The starting design is a nanobody that sits against human ferredoxin-fold anticodon-binding domain-containing protein 1 (FDXACB1), with CDR2 facing the target's helices and the long CDR3 running along the edge of its β-sheet.

Target sequence: LYPPCYVHDVSFWIDQKKGFDELEFHTVARAVSQDTIISIQFLSRFQHPKTQQVSLCYRLTYQTCDKALTQQQVASMQSQFRKEIQQHLYVIPR

Starting nanobody: QVQLQESGGGLVQPGGSLRLSCAASGFTFSSYAMYWVRQAPEKGLEWVSTISSSGSTIYYKDSVKGRFTVSRDNAKNTLYLQMNSLKPEDAAQYYCARDTYTYTYEGSVRTATWSFDYRGQGTQVTVSS

Predicted starting complex, target first:
């Protein structure tokens, strides 16, 4: 059987004064998911025309090779990840 | 050239403590998240702990949480692992590692995949009564 693969996007506004640390973003993703995120794709950057705020959008792919993940397990990991990036990267989820 | 040199391992009784060190050179240590990984005989490499570049974000494998403490001193280019309440299942060769990312591009989409970059000899932790 082929293990299921789950894809979730995350978008957030960054703190332009502090900047966005993409390596830290990767670190948080790997730690929170206990290495079940197998890839992270940068999809887009958007700058709001009125406020000049910048948001980034990433796509996370969850899969394991030795046990099946459930949609509920992945949703829990994604929820925790969104919480952790607010705390450590000073971003505001969209 | 990236160099990582682990030390501090040894033989202890169950319940004992050890403090591992990792001396880093050949790269800007303060710019990288660092990891402790371990390998027991006939087992694969196992992630143990992660510490962010600043030291502000720390994660542990569930089985060591509460017993191990990772820290870093960016002025000395040194990573540490304080191991308390050691158990026989903690016996392993311990390595420090940094992330290595491979990026691929398809148009404007950038995909990151990663692996641990470990280059040292490791340091042996043995736990026996």
């Amino acid at each position: 059987l082929y293990p299921p693969c789950y894809v979730h996007d995350v978008s957030f506004w960054i703190d332009q004064k502090k900047g966005f640390d993409e390596l830290e973003f990767h670190t948080v993703a790997r730690a929170v998911s206990q290495d079940t995120i197998i890839s992270i794709q940068f999809l887009s950057r958007f700058q709001h025309p009125k406020t000049q705020q910048v948001s980034l959008c990433y796509r996370l792919t969850y899969q394991t090779c030795d046990k099946a993940l459930t949609q509920q397990q992945v949703a829990s990991m994604q929820s925790q990840f969104r919480k952790e990036i607010q705390q450590h990267l000073y971003v505001i989820p969209r | 050239q990236v160099q990582l040199q682990e030390s501090g391992g040894g033989l202890v009784q169950p319940g004992g403590s050890l403090r591992l060190s990792c001396a880093a050179s050949g790269f800007t240590f303060s710019s990288y998240a660092m990891y402790w990984v371990r390998q027991a005989p006939e087992k694969g490499l196992e992630w143990v702990s992660t510490i962010s570049s600043s030291g502000s974000t720390i994660y542990y494998k569930d089985s060591v949480k509460g017993r191990f403490t990772v820290s870093r001193d960016n002025a000395k280019n040194t990573l540490y692992l304080q191991m308390n309440s050691l158990k026989p299942e903690d016996a392993a060769q311990y390595y420090c590692a940094r992330d290595t990312y491979t990026y691929t591009y398809e148009g404007s989409v950038r995909t990151a995949t990663w692996s641990f970059d470990y280059r040292g000899q490791g340091t042996q932790v043995t736990v026996s009564s």

All structures and effects on binding described here are computed predictions, not laboratory measurements. Residues are numbered sequentially along each chain, rather than by an antibody scheme.

In CDR3, the backbones of Arg110 and Ala112 pair with those of target Phe42 and Ile40, while Trp114 lies between the target's helix and strand. Salt bridges join binder Asp99 to target Arg30 and binder Arg110 to target Glu22. In CDR2, Tyr59 rests on target Val28, Ala31 and Glu84. This nanobody is the first reference, and any design that scores above the reference replaces it.

## Design 1: A33H

A33H, in CDR1, is predicted to weaken binding and is discarded. Binder Ala33 only grazes target Thr27, and with histidine in its place the nanobody cannot be positioned reliably. There may be too little room for a ring beside the helix, although an uncertain structure cannot confirm this.

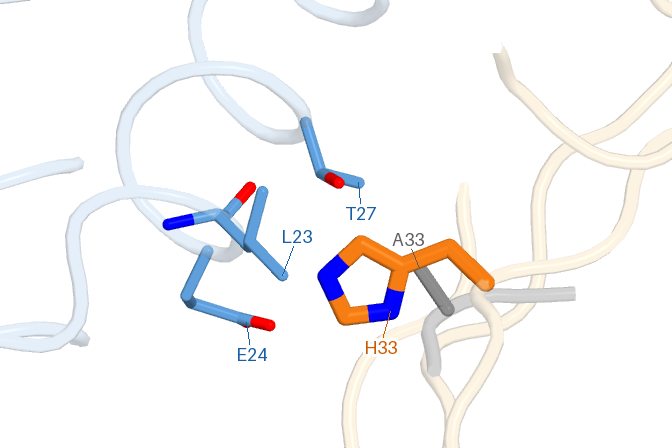
A33H is shown near target Leu23, Glu24 and Thr27, with the old side chain in gray, the new one in orange and target residues in blue. Each close-up shows one of several predicted models, with close polar atoms joined by dashes; the text goes by what most predictions agree on, which may be fewer bonds.

## Design 2: K61E/D117Q

With K61E/D117Q, predicted affinity falls, so the starting design remains the reference. Neither framework Lys61 nor CDR3 Asp117 touches the target consistently, and the mutant's binding mode is uncertain. Both mutations alter charge, but the contacts do not explain the loss.

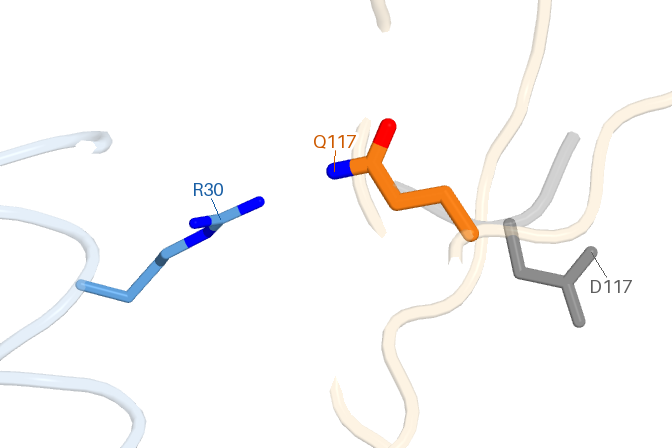
D117Q is shown near target Arg30, with the old binder superimposed on the new pose.

## Design 3: S54R/D117Q

S54R/D117Q scores far above the reference and replaces it. Neither position makes a steady contact before or after mutation. The gains appear elsewhere in the binder: Trp47 settles against target Asp35, and Tyr60 and Asp62 form backbone hydrogen bonds to target Gln34.

The effect therefore seems indirect, perhaps a better seating of the framework. D117Q has now appeared in both a loss and a gain, and neither design isolates its contribution.

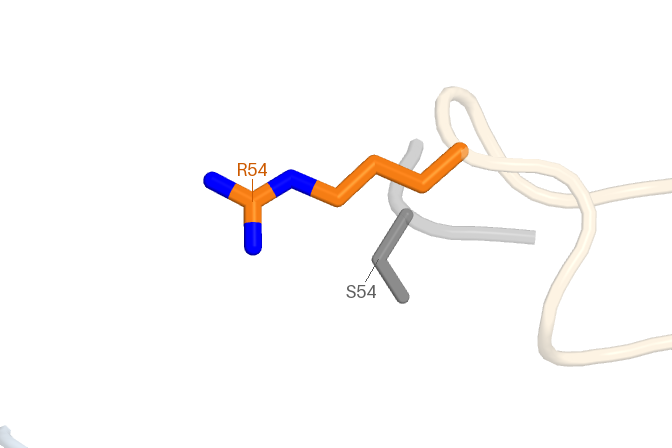
S54R is shown with no target residue close enough to be drawn.

## Design 4: R54S/T100V/F116Y

Predicted affinity rises with R54S/T100V/F116Y, which becomes the reference. In CDR3, Phe116 only brushes target Arg30, whereas Tyr116 hydrogen-bonds to target Asp35. Tyrosine keeps the ring and adds a hydroxyl suited to a carboxylate, a plausible source of the gain, though it is not tested alone.

Binder positions 54 and 100 remain without steady contacts, and Thr57 loses its hydrogen bond to target Glu24. Restoring Ser54 suggests that the arginine is dispensable.

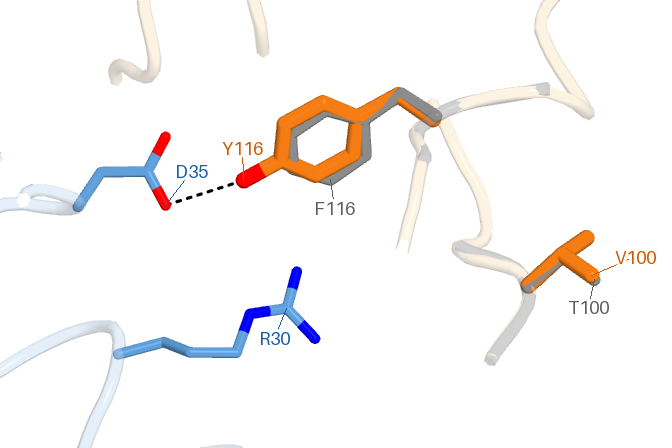
F116Y and T100V are shown with target Arg30 and Asp35.

## Design 5: S52K/Y59L/Y101E/R110K/W114D

S52K/Y59L/Y101E/R110K/W114D is predicted to be strongly deleterious and is dropped. No dependable pose emerges, so the old contacts are the only guide.

Binder Ser52 scarcely reaches target Glu24, but the other residues are well engaged. Binder Tyr59 covers target Val28, Ala31 and Val32 and hydrogen-bonds to Glu84. Binder Tyr101 lies on target Leu23 and His26 and hydrogen-bonds to Arg30, while binder Trp114 spans target Arg30 and Ile37 through Ile40. Replacing these rings with smaller groups, two of them charged, probably sacrifices much packing. Lysine may also reproduce Arg110's salt bridge to target Glu22 imperfectly. The individual costs cannot be separated.

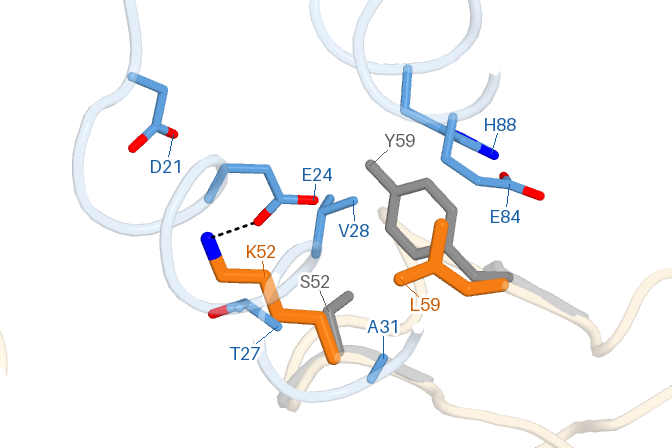
Y59L and S52K are shown with target Asp21, Glu24, Thr27, Val28, Ala31, Glu84 and His88, with the old binder laid onto the new pose.

## Design 6: T50Q/Y101E/V109T/T113M

T50Q/Y101E/V109T/T113M scores far below the reference, which stands. Before mutation, binder Thr50 lightly touches target Thr27 and Ala31, binder Val109 rests on target Gln41 and Leu43, and binder Thr113 meets target Ser39. Afterward, the nanobody's placement is uncertain.

Y101E is shared with design 5, which casts suspicion on trading a packed ring for a carboxylate. However, the longer glutamine and methionine could crowd the interface, and threonine may suit target Leu43 less well than valine.

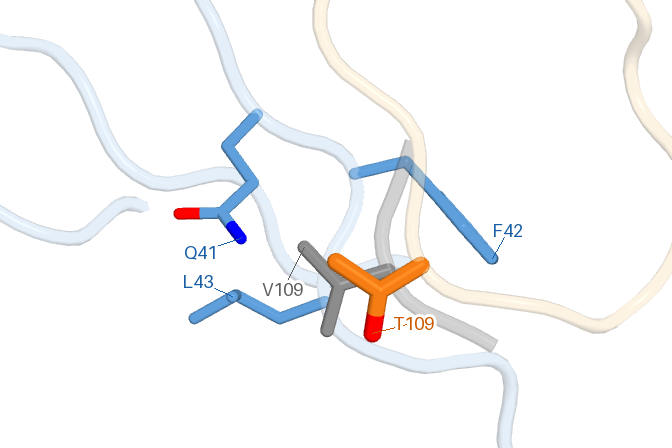
V109T is shown beside target Gln41, Phe42 and Leu43.

## Design 7: S52N/S54G

S52N/S54G is predicted to be neutral and is not adopted. In CDR2, Asn52 reaches farther than serine, lying against target Glu24 and hydrogen-bonding to it, while Gly54 makes no steady contact. Binder Thr57 regains its bond to target Glu24, and binder Tyr116 adds one to target Arg30. Such bonds may yield little because they replace bonds to water.

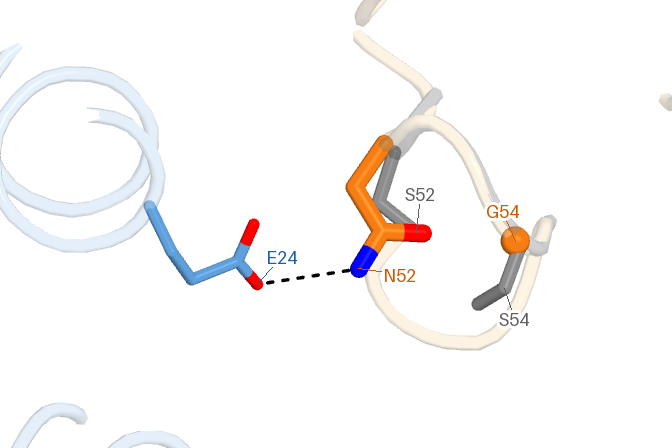
S52N and S54G are shown with target Glu24.

## Design 8: S53R/K61A/V100I

S53R/K61A/V100I scores about level with the reference, which is retained. Unlike serine, binder Arg53 reaches target Asp21 and forms a salt bridge. Binder Ala61 skims target Gln34 as the lysine does, but neighboring Asp62 loses a hydrogen bond to that glutamine. Binder Ile100, like valine, finds no steady partner. The gain and loss may cancel, or both may be small.

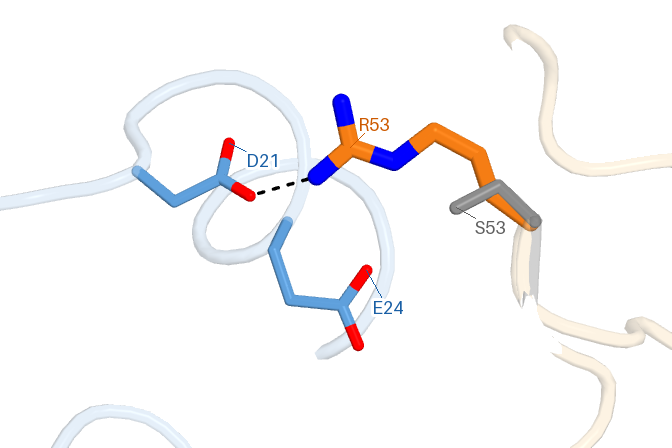
S53R is shown with target Asp21 and Glu24.

## Design 9: S52N/S54G/V100I

Predicted affinity is essentially unchanged by S52N/S54G/V100I, and the reference stays. Binder Asn52 and Tyr116 again hydrogen-bond to target Glu24 and Arg30, respectively. Only V100I distinguishes this from design 7, so its extra carbon appears unimportant, as expected for a side chain without steady target contact.

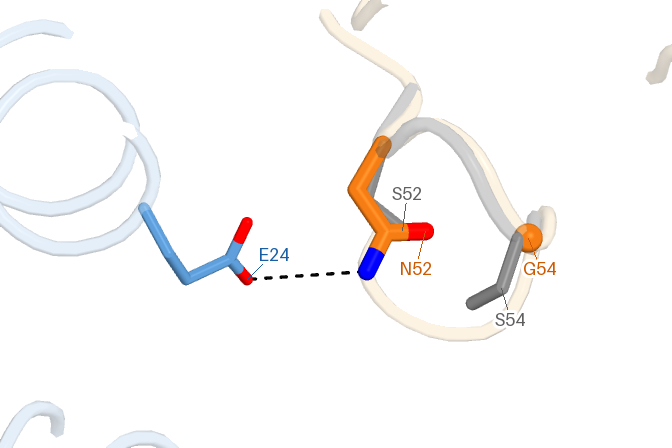
S52N and S54G are shown near target Glu24.

## Design 10: S52N/S53R/S54G/K61A/V109Y

S52N/S53R/S54G/K61A/V109Y is predicted to strengthen binding slightly, and all five mutations pass into the new reference. Binder Asn52 and Arg53 now engage target Glu24 and Asp21 together, complementing this acidic patch. Binder Gly54 and Ala61 add no contacts, and Asp62 again gives up a hydrogen bond to target Gln34.

Binder Tyr109 covers the same target residues as valine, Gln41 and Leu43. The small gain could reflect its broader surface, the combined CDR2 contacts, or both.

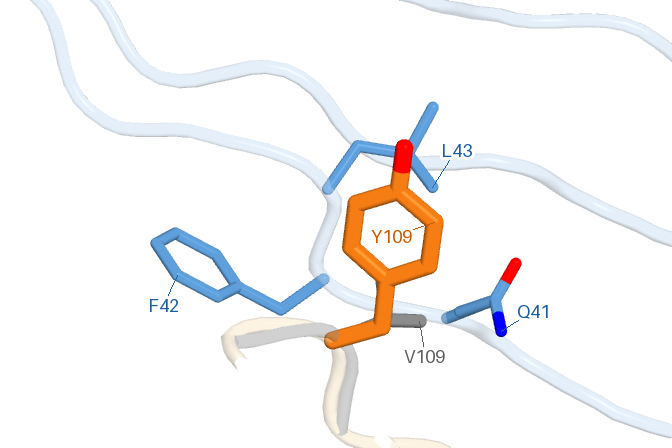
V109Y is shown against target Gln41, Phe42 and Leu43.

## Design 11: Y109M/T111L/W114F

With Y109M/T111L/W114F, predicted affinity falls steeply, and the mutations are discarded. The pose shifts. Binder Phe114 keeps only target Arg30 from tryptophan's broad footprint. Binder Leu111, lacking threonine's hydrogen bond to target Gln41, moves into the vacated site around Arg30 and Ile37 through Ile40. Binder Met109 leaves target Gln41 and Leu43 for Glu22 and His26, pairing its backbone with Ile40.

Although binder Arg53 and Asp99 find new contacts, Trp47 comes away from target Ala31 and Asp35, and binder Tyr59 from target Val28. One interpretation is that CDR3 slips along the strand to bury the leucine, unseating the rest of the nanobody.

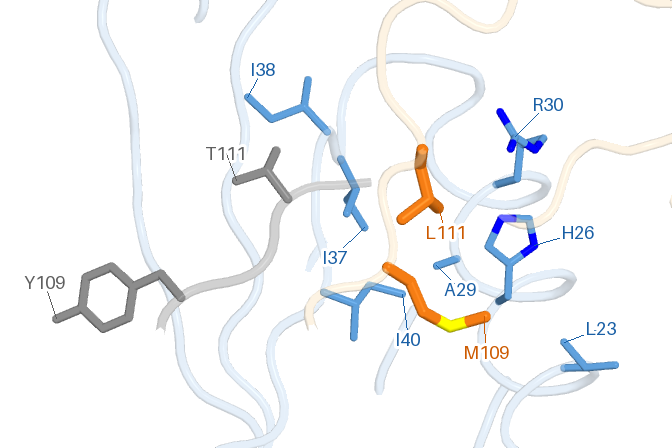
T111L and Y109M are shown with target Leu23, His26, Ala29, Arg30, Ile37, Ile38 and Ile40, with the old binder overlaid on the new pose.

## Design 12: T57I/I58T/Y109V

T57I/I58T/Y109V is predicted to be neutral, leaving the reference in place. Binder Ile57 still rests on target His88 but has no hydroxyl for Glu24, and binder position 58 remains without steady contact. Binder Val109 keeps the packing against target Gln41 and Leu43. Elsewhere, binder Tyr59 loses its hydrogen bond to target His88, while binder Arg53 gains a salt bridge to target Glu24 that may compensate.

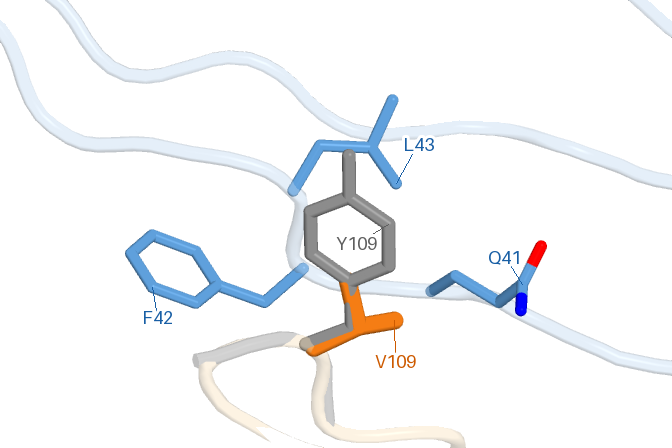
Y109V is shown with target Gln41, Phe42 and Leu43.

## Design 13: Y109V/S115D

Y109V/S115D scores about the same as the reference and is not carried forward. Binder position 115 has no steady contact as either residue. Binder Val109 again covers target Gln41 and Leu43, and binder Arg53 again adds a bridge to target Glu24. Together with design 12, this suggests that position 109 does not need a ring.

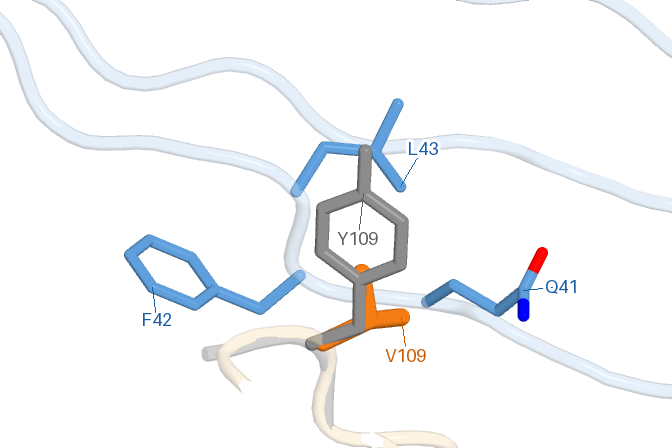
Y109V is shown beside target Gln41, Phe42 and Leu43.

## Design 14: R110V

R110V is predicted to weaken binding, so the reference holds. Valine preserves the backbone pairing with target Phe42 but loses arginine's packing on that residue and its salt bridge to target Glu22. Farther away, binder Tyr35 no longer lies against target Arg30, and binder Tyr59 and Tyr60 lose hydrogen bonds to target His88 and Gln34. Because this is a single mutation, the loss traces to the side chain, whose length and charge probably help steady the whole pose.

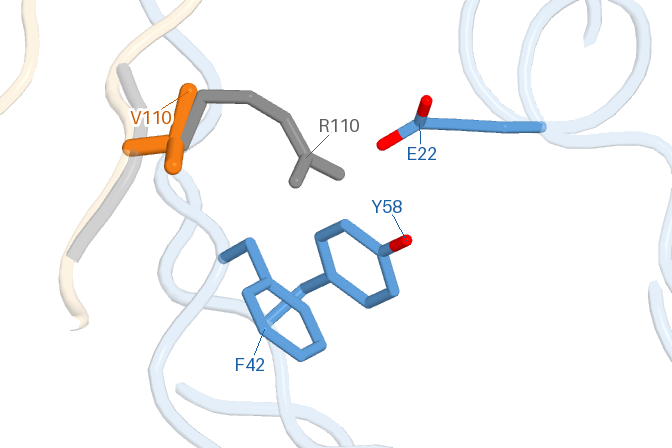
R110V is shown with target Glu22, Phe42 and Tyr58.

Design 10 is the best overall, with predicted affinity far above that of the start. It carries S52N/S53R/S54G/K61A/T100V/V109Y/F116Y/D117Q.

Final nanobody: QVQLQESGGGLVQPGGSLRLSCAASGFTFSSYAMYWVRQAPEKGLEWVSTINRGGSTIYYADSVKGRFTVSRDNAKNTLYLQMNSLKPEDAAQYYCARDVYTYTYEGSYRTATWSYQYRGQGTQVTVSS

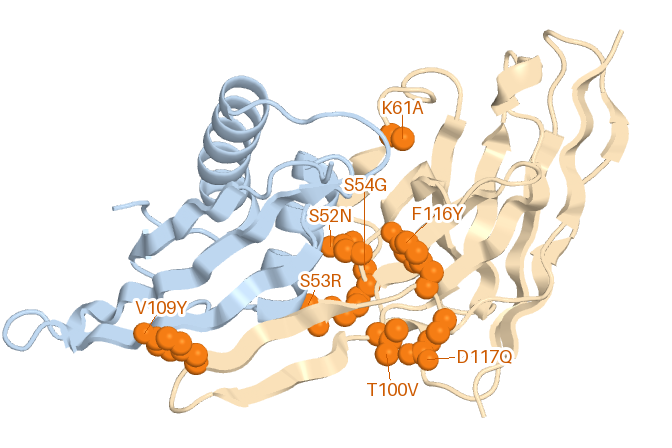
The final complex is shown with the target in pale blue, the binder in pale orange and the side chains that differ from the start as orange spheres.

The predictions favor a binder whose CDR3 pairs with the target strand at Ile40 and Phe42, with arginine at binder position 110 to reach target Glu22. Evidence from combined mutations supports keeping large aromatics at binder positions 59, 101 and 114 and a small polar residue at 111. Binder Asp99 complements target Arg30, binder Tyr116 offers a hydroxyl to target Asp35, and the framework rests around target Gln34. Asparagine and arginine at binder positions 52 and 53 suit the target's acidic patch, though any predicted benefit is slight.

Binder positions 54 and 100 tolerate variation, and 109 accepts valine or tyrosine. The predictions disfavor histidine at 33, valine at 110, and combinations that shrink or charge the packed aromatics or shift CDR3 along the strand.